The target is a dynein light chain from Spirotrichea.

Target sequence: MSSSDEEVKEIPLPKNRIRFSDMPKHFQDKAIRLIESASQKHKLDKDLATDIKLTLDKDPILADECGGWHVIVGKSFASAITYQTKAVLFFDLLEGTNKTFLIFKTQ

Starting minibinder: GEEELLKEAEEIVKAAEFEDEDGNPVVPDITDYKIDRDEDGDEETILIFARDENGNRHLVIYYRRLQ

Backbone model:
């Protein structure tokens, strides 16, 4: 009799520090995992920001018909934005190079 | 103190010259803010959240980390 014990192994959420988020938790977690994955592929912030935007815009859960994501990566920036509610995430990824990300949607 | 920080946040929001969906000037109401500066000047984080009468959400972020 073969065992069919299914052990669901959760992929750990990458270490992170939320500076601000109004995203529902499951969307926030998905975005963080996608951003961590992109961070492993790119060292230059410009390539990383582009990859994150394209990845978020393709995601069937995070994508939206009425506009795309905007992505800022860096250790210093100033921004004044008008943003779509429940679609802002400002956080540090505390794995790897300790980069800071701001993602958001506009109307 | 706290009064000084709120006044600073109000001045920043006014200076941003936000507009509503029709392009009309607005001074949105601050709903939350955080102004953190390290004493040594290594890091600065300013977050100011505001909402106008039409429900638009505005955010000012000034973020700086040396090194």
């Amino acid at each position: 009799m073969s065992s069919s014990d299914e052990e669901v192994k959760e992929i750990p959420l990458p270490k992170n520090r939320i500076r601000f988020s109004d995203m529902p938790k499951h969307f926030q977690d998905k975005a963080i995992r996608l951003i961590e994955s992109a961070s492993q592929k790119h060292k230059l912030d410009k390539d990383l920001a582009t990859d994150i935007k394209l990845t978020l815009d393709k995601d069937p859960i995070l994508a939206d018909e009425c506009g795309g994501w905007h992505v800022i990566v860096g250790k210093s920036f100033a921004s004044a934005i008008t943003y779509q509610t429940k679609a802002v995430l400002f956080f540090d990824l505390l794995e790897g190079t300790n980069k800071t990300f701001l993602i958001f949607k506009t109307q | 103190g706290e009064e000084e920080l709120l006044k600073e946040a109000e001045e920043i929001v006014k200076a941003a010259e936000f507009e509503d969906e029709d392009g009309n000037p607005v001074v949105p109401d601050i709903t939350d803010y955080k102004i953190d500066r390290d004493e040594d000047g290594d890091e600065e984080t300013i977050l100011i959240f505001a909402r106008d009468e039409n429900g638009n959400r505005h955010l000012v972020i000034y973020y700086r980390r040396l090194q």

All the structures and binding effects described here came from computation, and none was measured in an experiment.

The first design carried I61Y, in the binder's third strand. I61 made a backbone hydrogen bond with the target's S79 and rested its side chain against F90 and L102. With tyrosine, predicted affinity decreased, and the starting design remained the reference. The model could not place the variant on the target with confidence, so there were no new contacts to read. Perhaps the large ring and its hydroxyl were too much for this hydrophobic spot.

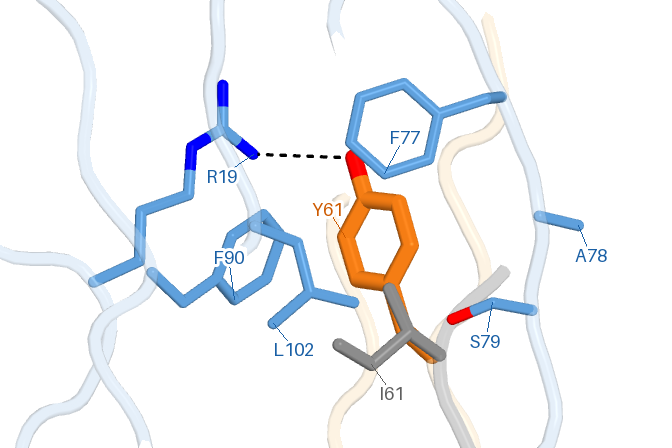
I61Y beside target residues F77, S79, F90 and L102, with the old side chain in gray, the new one in orange and the target's residues in blue. Here and below, any dashes link polar atoms that lie close in one sampled model; the text follows the consensus of the predictions, so the two can differ.

Two positions along the same strand came Y63P. The tyrosine lay against the target's R19, K75, F77, F90 and T100, with a hydrogen bond to T100 and backbone pairing to F77. This design was a far better predicted binder, and it became the reference.

The proline touched only F77 and A78, and the neighbors gave up contacts too: the binder's Y62 left A78, and its R65 no longer paired with the backbone of K75. But R65 also moved away from the like charge of the target's R19, while the binder's D36 formed salt bridges with R17 and R19. Proline has no amide hydrogen to continue a strand pairing, so it may have released the binder's tail and, by removing the bulky ring, let R19 meet a more suitable partner.

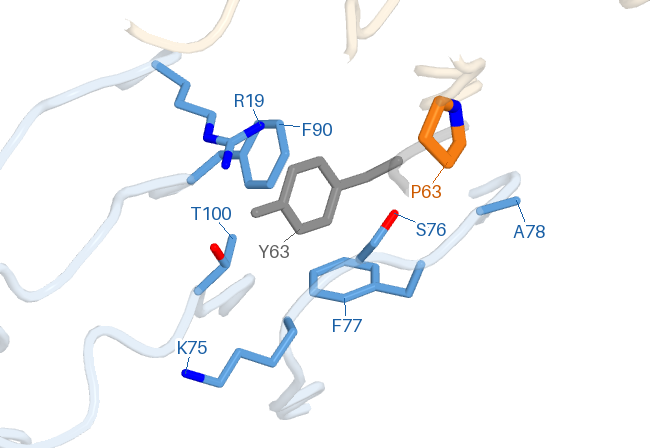
Y63P with target residues R19, K75, F77, A78, F90 and T100.

Next was the pair K34M/D38I. K34, in the binder's first strand, hydrogen-bonded to the backbone of the target's R19, and D38, in the following loop, only grazed R17. Predicted affinity decreased sharply, and no reliable bound arrangement emerged. Methionine cannot donate lysine's side-chain hydrogen bond, and isoleucine put a greasy group where an acid had been near an arginine. Either could have mattered, but the two were not tested separately.

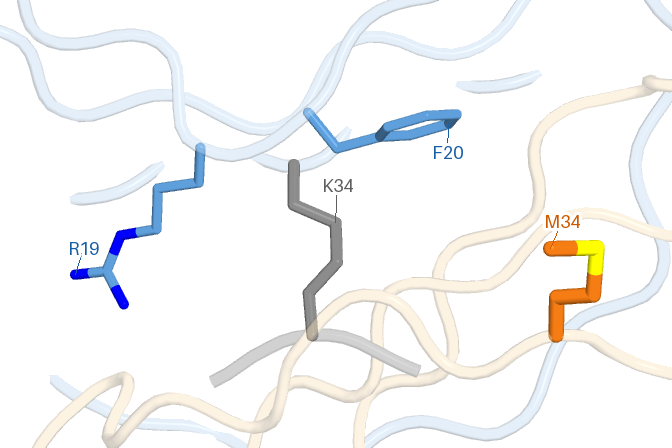
K34M, with the variant overlaid on the earlier design's pose, near target residues R19 and F20.

I12L changed a residue in the binder's helix that had no lasting contact with the target. The resulting design was expected to be a stronger binder and took over as the reference, now holding I12L/Y63P. The leucine stayed clear of the target as well. Elsewhere, the binder's F18 picked up contact with I81, and its V60 lost contact with A80. Leucine generally suits a helix better than isoleucine does, so an indirect effect through the binder's own fold was plausible.

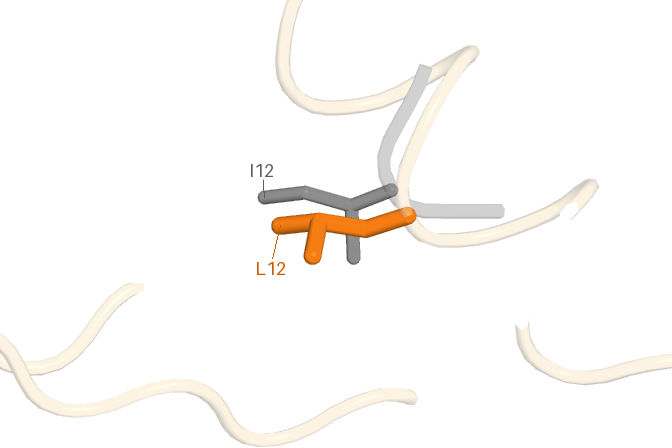
I12L, with no target residue near enough to be drawn.

N54D put an acid in the loop leading into the binder's third strand, where the asparagine made no steady contact with the target. Predicted affinity was essentially unchanged, and the substitution was not kept. The aspartate found no partner either. The binder's L47 gained contact with F20 and its F18 lost contact with I81, small shifts that apparently counted for little.

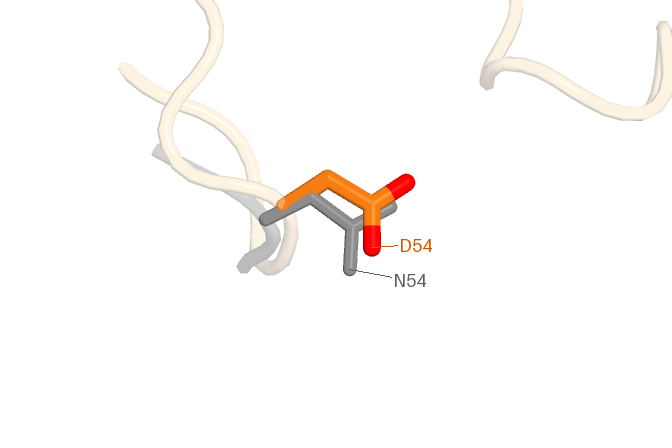
N54D, with no target residue close enough to show.

The following design combined R37D/L59V. The binder's R37, in the first strand, brushed the target's R17. Its L59, in the third, paired with the backbone of I81 and leaned on I81 and Y83. Together the substitutions made a poorer predicted binder, so the reference stood.

D37 made a backbone hydrogen bond to R17, and V59 kept the leucine's contacts while adding F20. The binder's L47 and I61 also reached F20, and R57 hydrogen-bonded to T85, although T45 lost touch with F90. Contacts were mostly gained, then, and they did not explain the decline. Nor could it be assigned to one substitution.

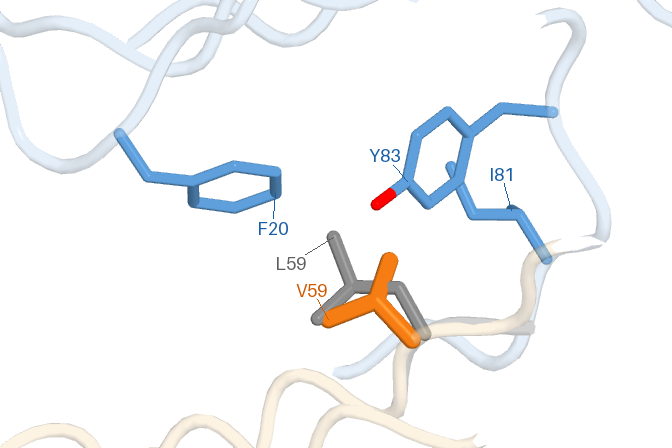
L59V among target residues F20, I81 and Y83.

R65D reversed a charge near the binder's C-terminus. In the reference, R65 no longer had any regular contact with the target. The aspartate version was expected to be a weaker binder and was set aside. D65 did not engage the target, while the binder's R37 gained a backbone hydrogen bond to R17 and its L47 reached F20. Those changes offered no clear reason for the loss. One possibility was that an already acidic binder took poorly to more negative charge.

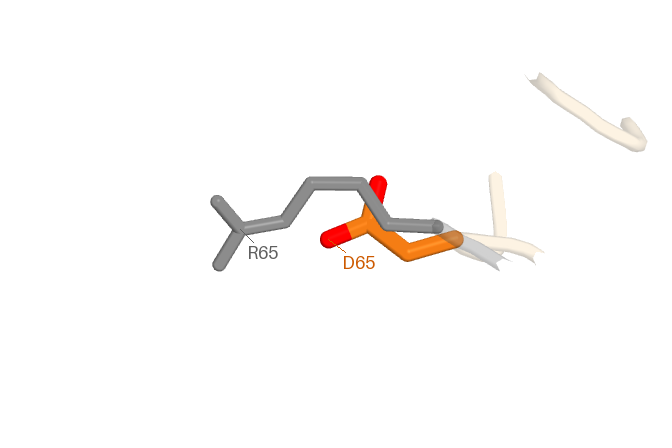
R65D, with no target residue within drawing range.

D36Q removed the charge from the first-strand aspartate that formed salt bridges with the target's R17 and R19 and lay against R19. As a predicted binder, this design was about level with the reference, which stayed in place. The glutamine still rested on R19 and now hydrogen-bonded to its backbone. The salt bridges were evidently replaceable, perhaps because a long polar side chain could make up for them with a different bond.

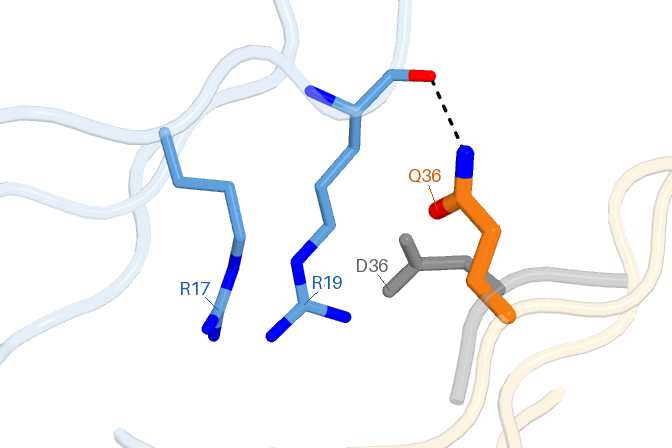
D36Q next to target residues R17 and R19.

In the binder's second strand, T45E replaced a threonine that hydrogen-bonded to the target's R19 and touched F90. The design was a much poorer predicted binder and was dropped. The glutamate did form a salt bridge with R19, and it still touched F90. However, the binder's D36 lost its salt bridge and packing with R19, and its E43 lost a hydrogen bond to S76. The new acid seemed to compete for an arginine that already had a partner, while bringing a charge up against an aromatic surface.

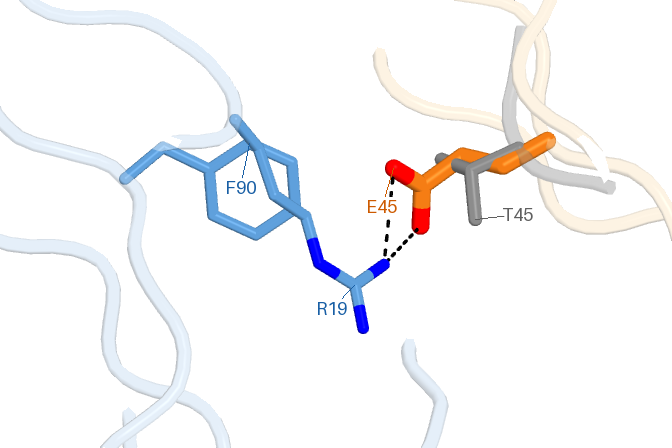
T45E with target residues R19 and F90.

Then came R57H, near the beginning of the binder's third strand. R57 paired backbone to backbone with the target's Y83 and lay across Y83 and T85. Predicted affinity held about steady, leaving the reference as it was. Histidine reproduced the same contacts, which suggested that arginine's length and full positive charge were not needed here.

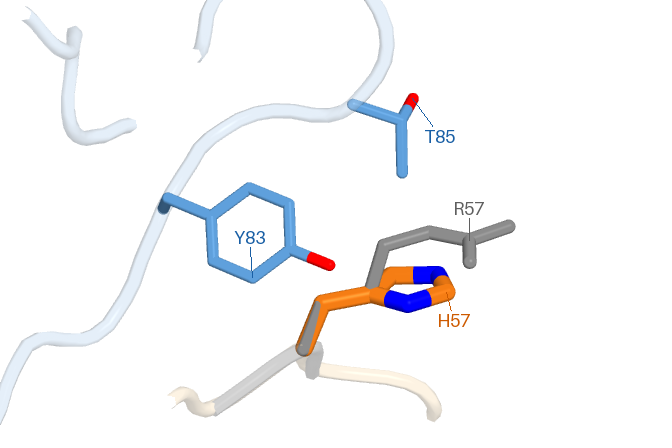
R57H against target residues Y83 and T85.

R57E put the opposite charge in place of that same arginine, on Y83 and T85. This design was expected to bind about as well as the reference and did not replace it. The glutamate preserved both the backbone pairing and the side-chain packing. The target's residues here are uncharged, which may be why the sign of the binder's charge made so little difference.

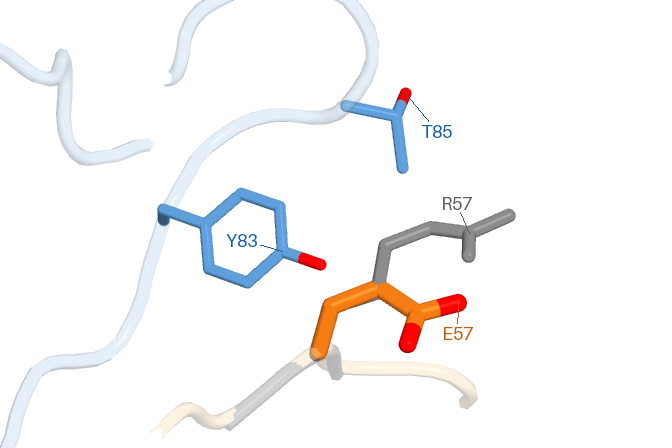
R57E alongside target residues Y83 and T85.

R57V exchanged the arginine lying over Y83 and T85 for a short, branched hydrophobic residue. Here predicted affinity decreased, and the arginine was retained. Valine kept the same partners, and the binder's L47 added contact with F20, so the contacts alone did not account for the result. Since histidine and glutamate had been tolerated, the position might prefer a polar side chain, or one that does not branch so close to the backbone.

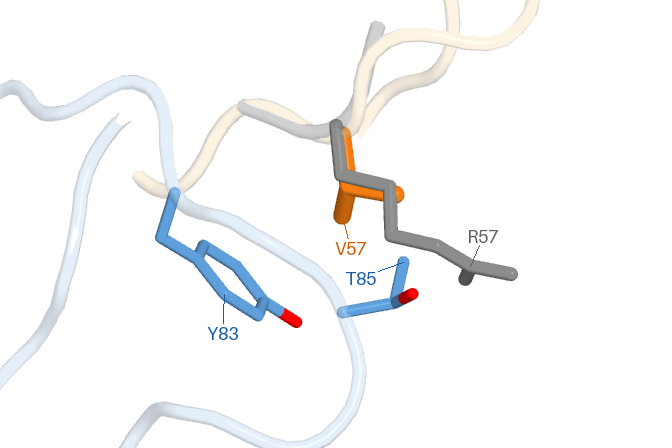
R57V with target residues Y83 and T85.

I61A trimmed the third-strand isoleucine that paired with the target's S79 and sat against F90 and L102. The design was neither a better nor a poorer predicted binder, and the reference kept I61. Alanine held the backbone bond to S79 but no longer reached F90 or L102. Meanwhile, the binder's L47 gained contact with F20 and its Y62 with A78, possibly compensating. Taken with the tyrosine tried in the starting design, this suggested that the site accepted lost bulk more readily than added bulk.

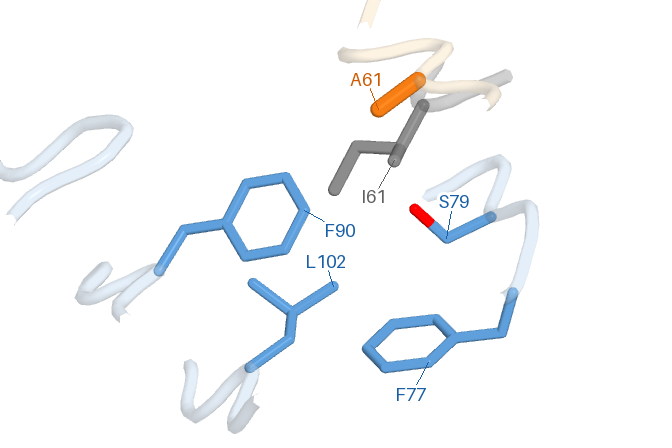
I61A near target residues F77, S79, F90 and L102.

K7A/V26I altered one residue in the binder's helix and one in a loop, neither in sustained contact with the target. Predicted affinity increased, and this design became the reference, adding both substitutions to I12L/Y63P. The new residues also stayed off the target, and the interface contacts gave no explanation. Alanine favors helices, and isoleucine might have filled out the binder's own packing, but neither could be credited on its own.

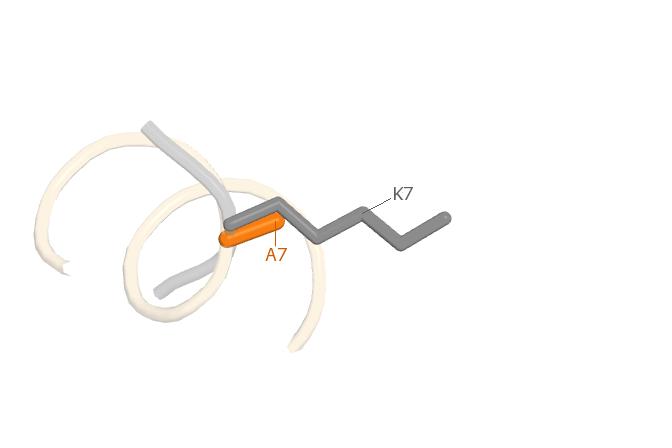
K7A, with no target residue near enough to appear.

R57L/H58I changed adjacent residues of the binder's third strand. R57 had its backbone pairing with the target's Y83 and its packing on Y83 and T85, while H58 both touched T82 and hydrogen-bonded to it. The pair was expected to be a far weaker binder and was not carried forward.

L57 kept the arginine's contacts, and the binder's V60 regained A80. I58 still touched T82 but could not hydrogen-bond to it. That missing bond was a likely contributor, though valine had already hinted that a hydrophobic residue at 57 could be costly, and the two effects could not be separated.

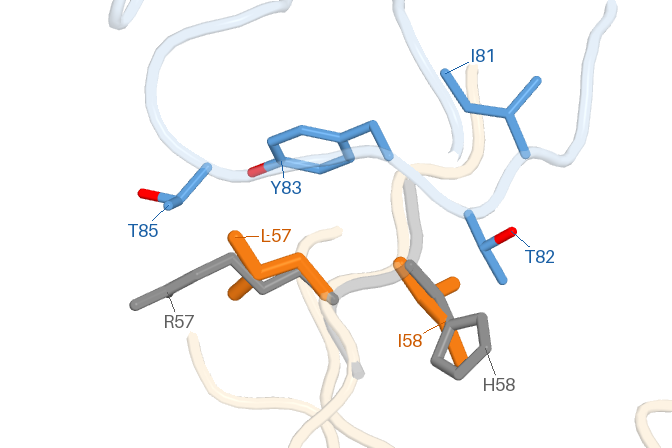
R57L/H58I with target residues I81, T82, Y83 and T85.

F18W enlarged an aromatic residue in a binder loop, where the phenylalanine rested on the target's A80. There was a large decrease in predicted affinity, and the reference kept its phenylalanine. Tryptophan touched A80 too, so no lost contact explained the drop. The larger indole may have fitted badly between the binder and the target's strand.

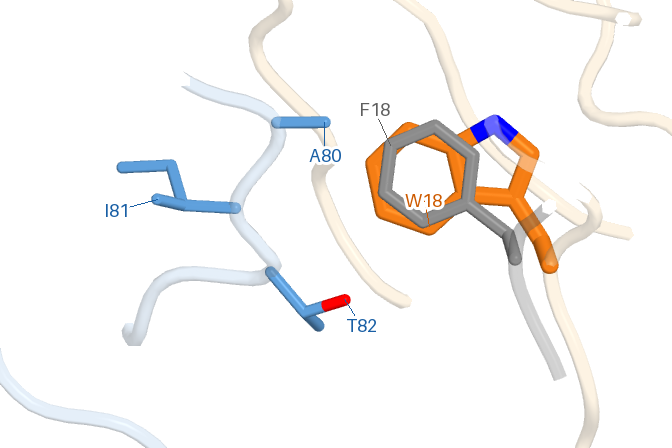
F18W by target residues A80, I81 and T82.

D36T returned to the binder's aspartate that was salt-bridged to the target's R17 and R19. With threonine, the design was a poorer predicted binder, and the aspartate stayed. T36 touched R19 and hydrogen-bonded to it, and the binder's R37 gained a backbone hydrogen bond to R17, but the salt bridges were gone. Lost charge could hardly be the whole reason, because glutamine had been tolerated. More likely, the short, branched threonine could not make up for it as the longer amide had.

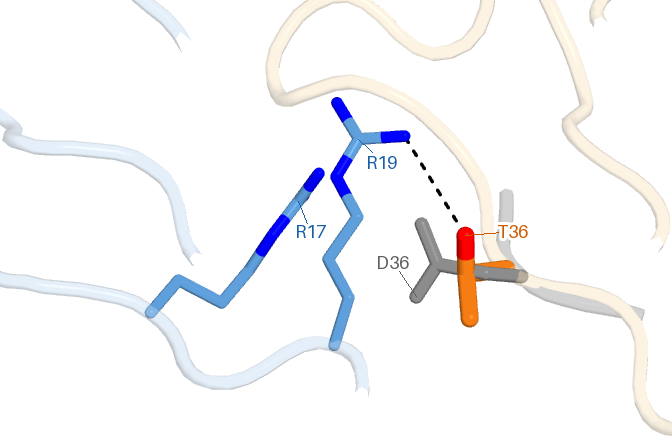
D36T beside target residues R17 and R19.

The best design overall carried K7A/I12L/V26I/Y63P. It was a far better predicted binder than the starting design, and its interface was modelled with confidence.

Final sequence: GEEELLAEAEELVKAAEFEDEDGNPIVPDITDYKIDRDEDGDEETILIFARDENGNRHLVIYPRRLQ

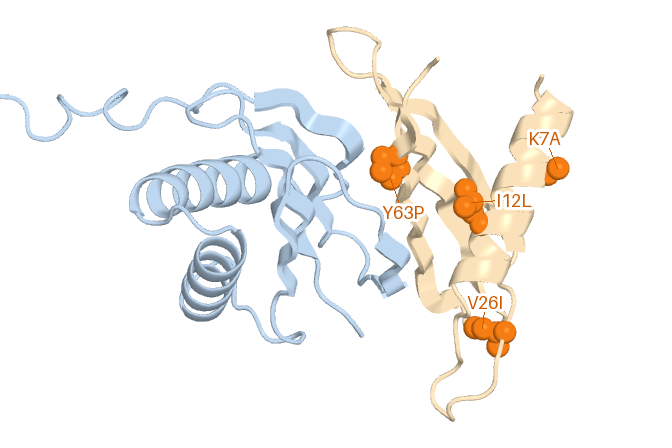
The whole final complex, with the target in pale blue, the binder in pale orange and the side chains that differ from the start as orange spheres.

For this target, the predictions favored a binder strand that paired through its backbone, at positions 57, 59 and 61, with the target's Y83, I81 and S79, and that had proline at 63 against F77 and A78. Beside that pairing, the binder's hydrophobic L47, F49, L59 and I61 covered the target's F20, I81, Y83, F90 and L102. Position 61 accepted isoleucine or alanine, and position 18, over A80, did much better with phenylalanine than with tryptophan.

The polar positions had their own preferences. Binder position 57 took arginine, histidine or glutamate, and H58 supplied a hydrogen bond to the target's T82. Around the target's R17 and R19, the predictions favored aspartate or glutamine at 36 and the small, neutral threonine at 45, with K34 bonding to the R19 backbone and E43 to S76. Changes away from the interface were also worth trying, as I12L and K7A/V26I showed.

The predictions argued against tyrosine at binder positions 61 and 63, tryptophan at 18, threonine at 36, valine at 57, an acid at 45 or 65, and the pairs K34M/D38I, R37D/L59V and R57L/H58I. Above all, they did not reward contacts for their own sake: a new salt bridge at 45 accompanied a large predicted loss, and the largest predicted gain came from a substitution that touched less of the target.